Substitutions in a nanobody against a Secretin/TonB short N-terminal domain-containing protein

The target is the Secretin/TonB short N-terminal domain-containing protein from Pseudoalteromonas sp. BSi20652.

Target sequence: MYFFIGVSCLTTLPIAAKNINTFIYIPAGSLSDSLREVANAYAVSFSSNPSLINDKTTSILVGDHTLAQALDFLLRGSELTYEIQDNGFVIFQKK

Starting nanobody, numbered sequentially along the chain: QVQLQESGGGLVQAGGSLRLSCAASGNISEIKSMGWYRQAPGKEREFVAAIARTGRTVYADSVKGRFTISRDNAKNTVYLQMNSLKPEDTAVYYCASDSQEYWGQGTQVTVSS

A model of the two together, with the target as the first chain:
Amino acid sequence: MYFFIGVSCLTTLPIAAKNINTFIYIPAGSLSDSLREVANAYAVSFSSNPSLINDKTTSILVGDHTLAQALDFLLRGSELTYEIQDNGFVIFQKK
Amino acid sequence: QVQLQESGGGLVQAGGSLRLSCAASGNISEIKSMGWYRQAPGKEREFVAAIARTGRTVYADSVKGRFTISRDNAKNTVYLQMNSLKPEDTAVYYCASDSQEYWGQGTQVTVSS
Repeated sequence: MYFFIGVSCLTTLPIAAKNINTFIYIPAGSLSDSLREVANAYAVSFSSNPSLINDKTTSILVGDHTLAQALDFLLRGSELTYEIQDNGFVIFQKK
Repeated sequence: QVQLQESGGGLVQAGGSLRLSCAASGNISEIKSMGWYRQAPGKEREFVAAIARTGRTVYADSVKGRFTISRDNAKNTVYLQMNSLKPEDTAVYYCASDSQEYWGQGTQVTVSS
């Protein structure tokens, strides 16, 4: 499973597929920074309304996780949820 | 369920060494990575080190070069070798599983000057 940046089909998803466990280490800090680090670790992109994530923080994330597990952890206890798509994930507010 | 049990804490002089152990039992197939955290009096609990199921390690900057995490999968045990100890390392040390799902009871490490 692959995704690309821009028009080049030669850019492949690195070693991490969305369903593979990857050892992740992301320090406690802003939710927006942590989501970017998750996206980078799984070689995907993400989108969100910035106002949903800019003022939030999260605890340290460390361990062997799939993308879904990492997102479940980062968003726990918040009003936010996610949807994983072919090229990344979208953050949005729960109804 | 998973139980984690720390051991090896104690009193040591600055510059000394200690080796902590964290033994896992119960449904241990649920544990992939393990880590060490510490909490000094009046401070928040902080990350120290973690080791992946594959053996990959990560350390907090404050302990790099002095502490070494390792694991013995046959014994379901993770170790923290602490060398060149400083008074600032005084804390209760806790082991924890992936994303801090399971915690041990903690073991006291006291480093005197």

All structures here are predicted, and the binding outcomes are computed from their interfaces rather than measured.

The first variant changes the binder from K to R at position 32, T to S at 54 and R to K at 56. K32 rests against target D64, R56 against target F23, and T54 has no steady contact. Predicted binding is stronger, so this becomes the parent for further substitutions. R32 adds a hydrogen bond to the target's D64 backbone, plausibly helped by arginine's extra donors, though the three changes are not tested separately.

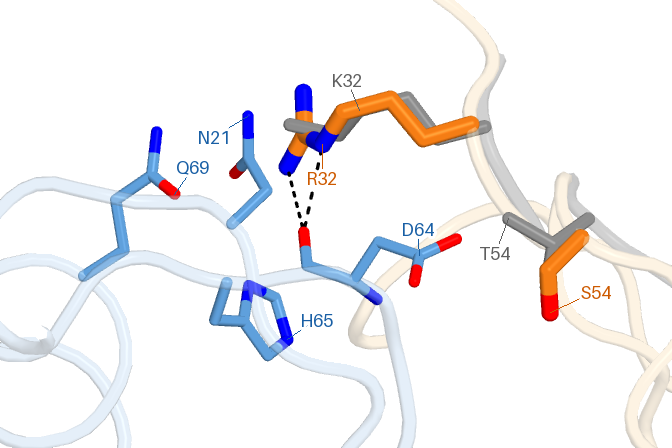
K to R at position 32 and T to S at 54 with target N21, D64, H65 and Q69 (old side chains gray, new orange, target blue). The close-ups each come from a single predicted structure, whose polar contacts are dashed; the text goes by what most predictions agree on, which may be fewer bonds.

Next come S to D at position 33, R to K at 53 and Y to E at 59. S33 touches target F23 and G63, both S33 and R53 bond to target D64 through their backbones, and Y59 has no regular partner. Predicted binding is about the same, and the parent stays. D33 gains a hydrogen bond to the target's D64 backbone but brings two negative charges together, effects that may cancel.

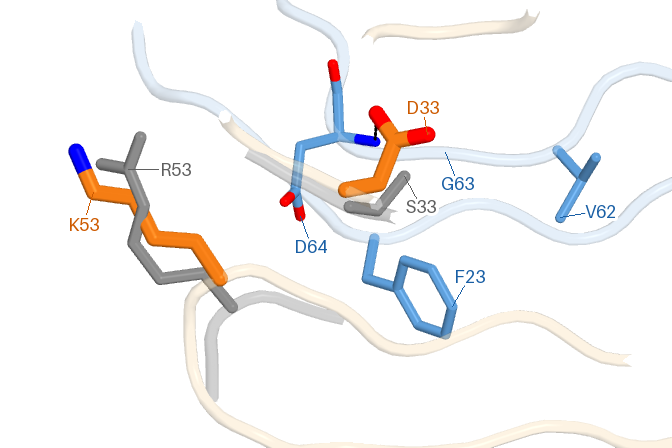
S to D at position 33 and R to K at 53, with target F23, G63 and D64.

Another variant combines I to T at position 28, E to S at 30, A to G at 52 and E to D at 101. Only A52 has a steady contact, with target F23. The predicted effect is positive, and all four carry forward. G52 only grazes the target, while D101 forms a salt bridge with target R76. The shorter acid probably places its charge better, although the other changes may contribute.

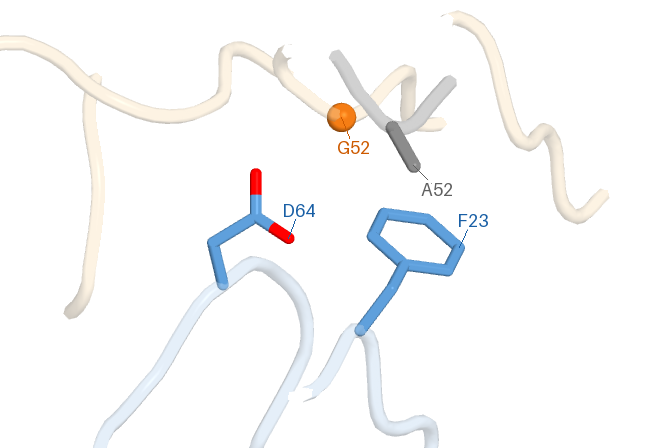
A to G at position 52, with target F23 and D64.

The new parent receives S to N at position 33, G to P at 52 and S to N at 99. S33 contacts target G63 and D64, G52 brushes target F23 and D64, and S99 hydrogen-bonds to target H65 and R76. Predicted binding is much weaker. P52 gains packing, but binder R32 loses its bond to target N21 and binder F47 leaves target Y25. A rigid proline may distort the loop.

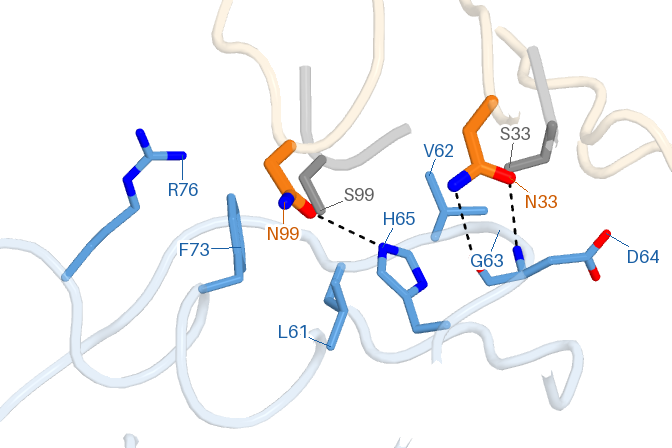
S to N at positions 33 and 99, with target D64, H65, F73 and R76.

Now take T to W at position 57 and Q to T at 100. T57 skims target F23, and Q100 hydrogen-bonds to the backbone of target I60. The predicted effect is negative. Tryptophan finds no more contact than before, and T100 lacks the hydrogen bond, probably because it is too short.

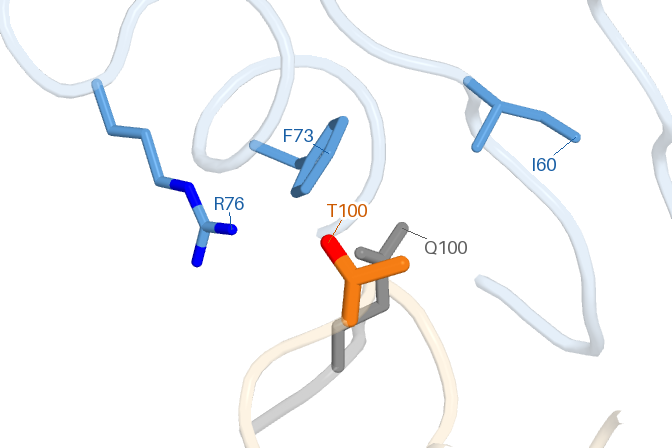
Q to T at position 100, with target I60, F73 and R76.

The next substitutions are R to L at position 32, S to R at 33 and I to W at 51. R32 hydrogen-bonds to target N21, D64 and Q69, S33 lies against target G63 and D64, and I51 hardly reaches target F23. Predicted binding is far weaker, and the complex cannot be modelled reliably. Lost hydrogen bonds and crowding are possible causes, but there are no trustworthy contacts to check.

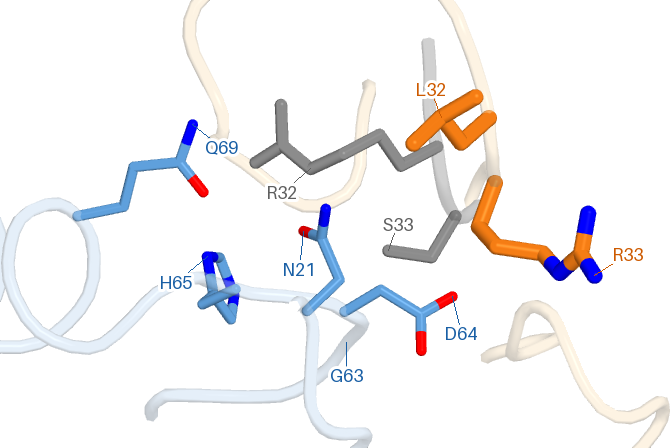
R to L at position 32 and S to R at 33, with target N21, G63, D64 and Q69.

R to N at position 53 is then paired with V to L at 58. The R53 backbone bonds to target D64, and V58 sits on target F23 and Y25. This gives weaker predicted binding. Both new residues keep those contacts, but packing is lost between binder F47 and target Y25, and between binder R32 and target D64. The larger leucine may nudge the surfaces apart.

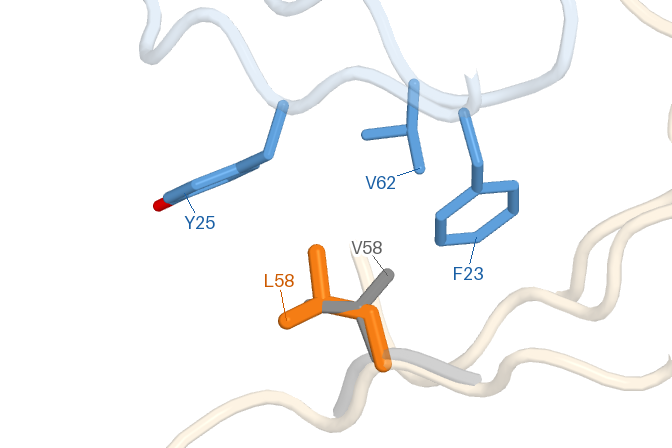
V to L at position 58, with target F23, Y25 and V62.

Another variant has S to H at position 33, K to W at 56 and T to F at 57. S33 meets target G63 and D64, while K56 leans on target F23 and T57 just brushes it. The predicted effect is strongly negative, with no dependable placement of the binder. One possibility is that histidine, like arginine, is too bulky for position 33.

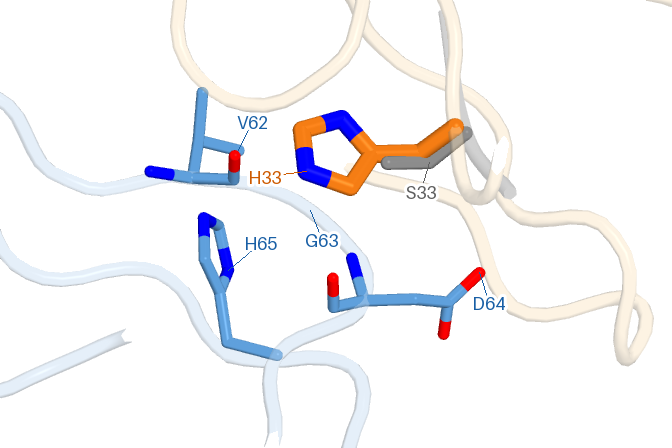
S to H at position 33, overlaid on the parent's pose, with target V62 through H65.

Consider S to D at position 29, R to F at 32, S to T at 54 and D to E at 101. Neither serine has a steady contact, R32 bonds to target N21, D64 and Q69, and D101 pairs with target R76. Predicted binding is weaker. F32 still lies against target N21 and D64 but makes no hydrogen bonds, and E101 loses the salt bridge despite keeping the charge. Either loss could account for the result.

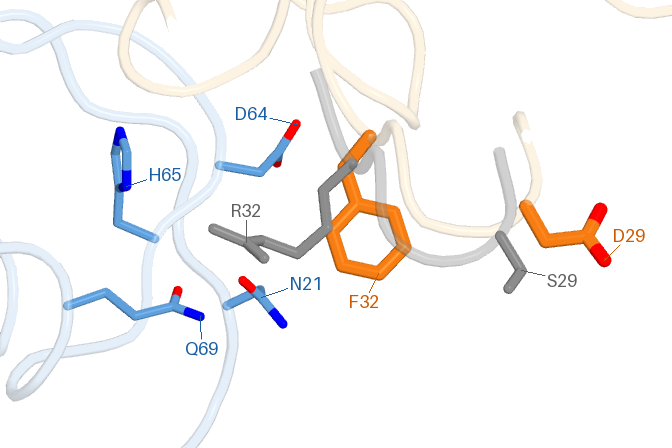
R to F at position 32 and S to D at 29, with target N21, D64 and Q69.

S to D at position 29 and R to F at 32 appear again, now with G to A at 52 and S to D at 99. S29 has no partner, R32 has the bonds just described, G52 grazes target F23 and D64, and S99 bonds to target H65 and R76. Here the predicted effect is large and negative. A52 rests on target F23, but F32 lacks arginine's hydrogen bonds and D99 drops the bond to target R76. Those losses likely outweigh the added packing.

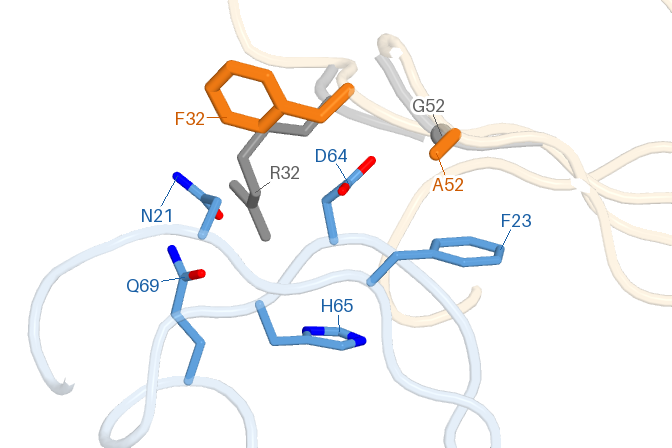
R to F at position 32 and G to A at 52, with target N21, F23, D64 and Q69.

The following variant makes S to A at position 33 and R to T at 53. S33 touches target G63 and hydrogen-bonds to target D64, which R53 holds only through its own backbone. Predicted binding is stronger, and this becomes the parent. A33 settles on target V62, T53 adds a side-chain hydrogen bond to target D64, and binder R32 now lies along target H65 and Q69. A methyl suits valine and a hydroxyl suits aspartate, so either substitution could be helping.

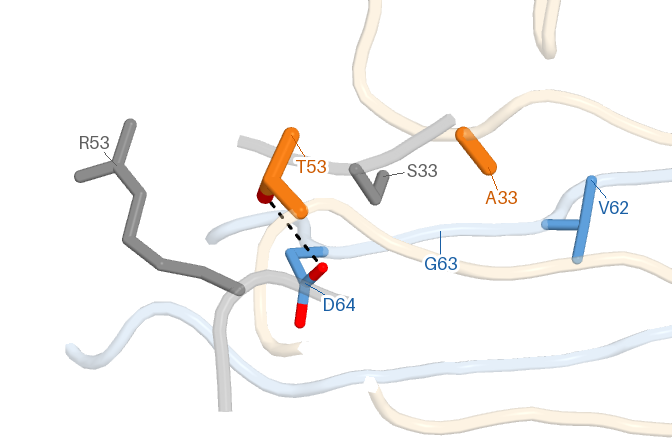
S to A at position 33 and R to T at 53, with target V62, G63 and D64.

On this parent come V to P at position 58 and S to D at 99. V58 contacts target F23 and Y25, and the S99 backbone bonds to target R76. The result is much weaker predicted binding. Those contacts survive, so they do not explain it. Farther away, binder R32 loses its backbone bond with target D64 and its packing against target H65 and Q69, suggesting an indirect effect.

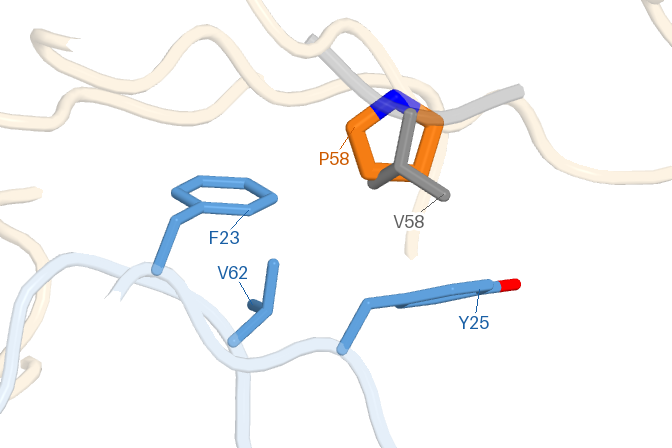
V to P at position 58, with target F23, Y25 and V62.

Next are R to F at position 32, T to L at 53 and Q to G at 100. R32 engages target D64, H65 and Q69, T53 bonds to target D64, and Q100 to target I60. The predicted effect is strongly negative. The binder shifts, all three positions give up hydrogen bonds, and binder S54 loses its bonds to target D64 too. Removing several polar anchors together probably lets the interface slip.

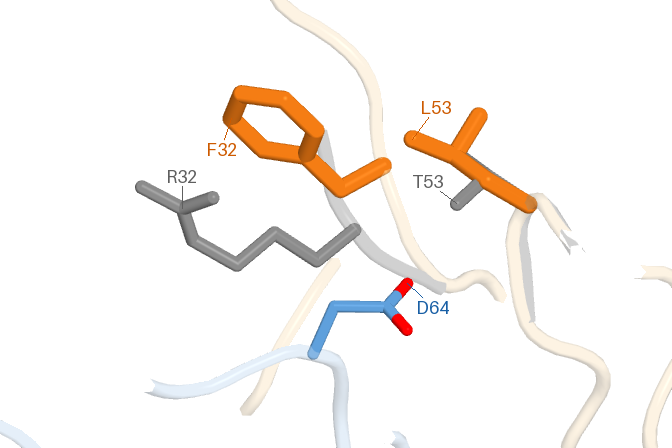
R to F at position 32 and T to L at 53, with target D64 and the parent overlaid on the new pose.

Another combination is T to R at position 53, S to D at 99 and D to E at 101. T53 holds target D64, while S99 and D101 both hold target R76. Predicted binding is far weaker. R53 keeps only the backbone bond, D99 rests on target F73, and both links to target R76 disappear. Loosening two parts of the interface at once is the likely cause.

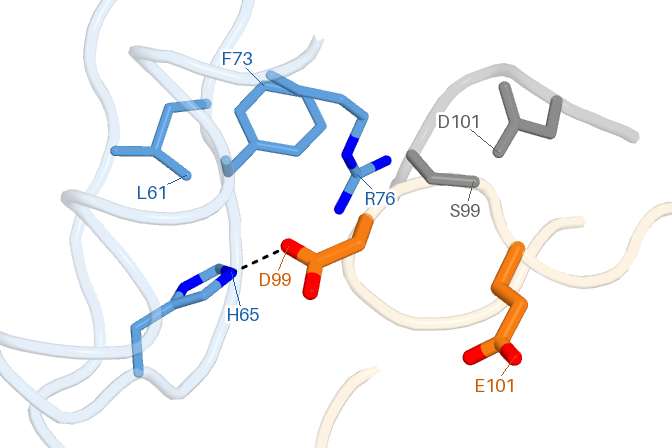
S to D at position 99 and D to E at 101, with target H65, F73 and R76.

Then come R to A at position 32, A to D at 33, S to K at 54 and S to D at 99. R32 and S54 bond to target D64, A33 touches target V62, and S99 bonds to target R76. The predicted effect is negative. A32 and K54 scarcely reach target D64, and D33 puts a like charge beside it. New hydrogen bonds, from D33 to that residue's backbone and from D99 to target H65, may partly compensate.

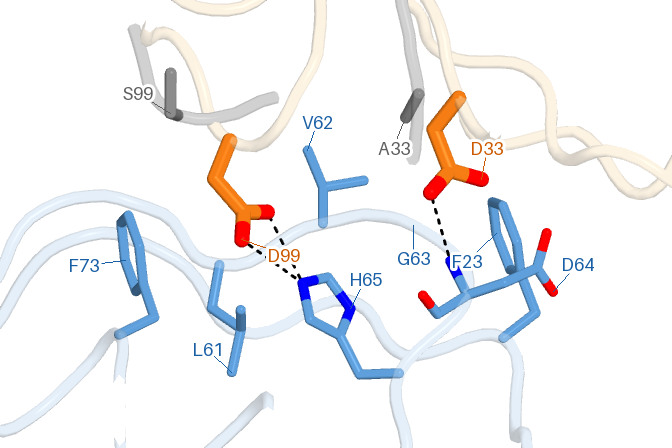
S to D at position 99 and A to D at 33, with target V62, D64, H65 and F73.

A further variant carries S to D at position 29, R to F at 32, T to R at 53 and S to D at 99. S29 has no steady contact, R32 engages target D64, H65 and Q69, T53 bonds to target D64, and S99 to target R76. Predicted binding is weaker. D99 keeps its backbone bond, but F32 has no lasting contact, and the hydroxyl bonds from binder positions 53 and 54 to target D64 are gone. These losses probably explain the drop.

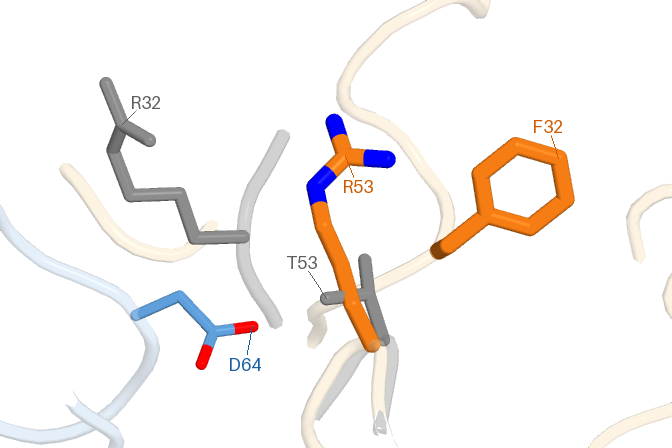
R to F at position 32 and T to R at 53, with target D64 and the parent overlaid on the new pose.

The best design overall is the parent that introduces A33 and T53, which also inherits T28, S30, R32, G52, S54, K56 and D101. Its predicted binding is far stronger than that of the start, and its interface is modelled with confidence.

Final sequence: QVQLQESGGGLVQAGGSLRLSCAASGNTSSIRAMGWYRQAPGKEREFVAAIGTSGKTVYADSVKGRFTISRDNAKNTVYLQMNSLKPEDTAVYYCASDSQDYWGQGTQVTVSS

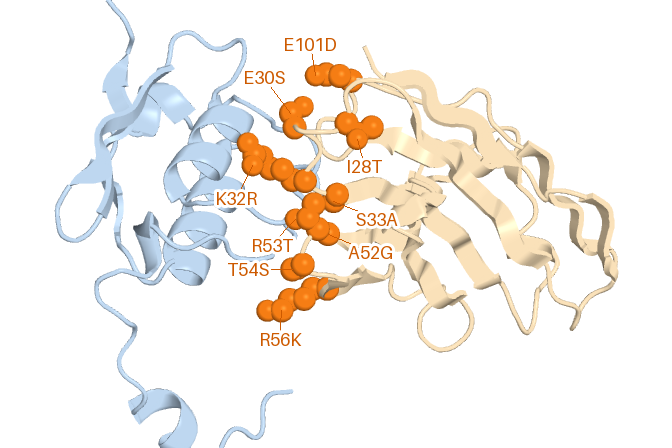
The final complex, with the target pale blue, the binder pale orange and side chains that differ from the start as orange spheres.

For this target, the predictions favor hydrogen bonds around its D64 loop. In the binder, that means arginine at 32 reaching along target H65 to Q69, a small residue at 33 against target V62, and short hydroxyl side chains at 53 and 54 for target D64. In CDR3 they favor serine at 99 and aspartate at 101 for target R76, and glutamine at 100 for the target's I60 backbone. Binder Y37, F47, K56 and V58 cover the hydrophobic surface formed by target F23, Y25 and I60.

The predictions disfavor replacing binder R32 with a hydrophobic residue, adding bulk at 33, proline at 52 or 58, aspartate at 99, a shorter side chain at 100 and glutamate at 101. Every variant changes several positions, so each of these preferences is inferred from combinations.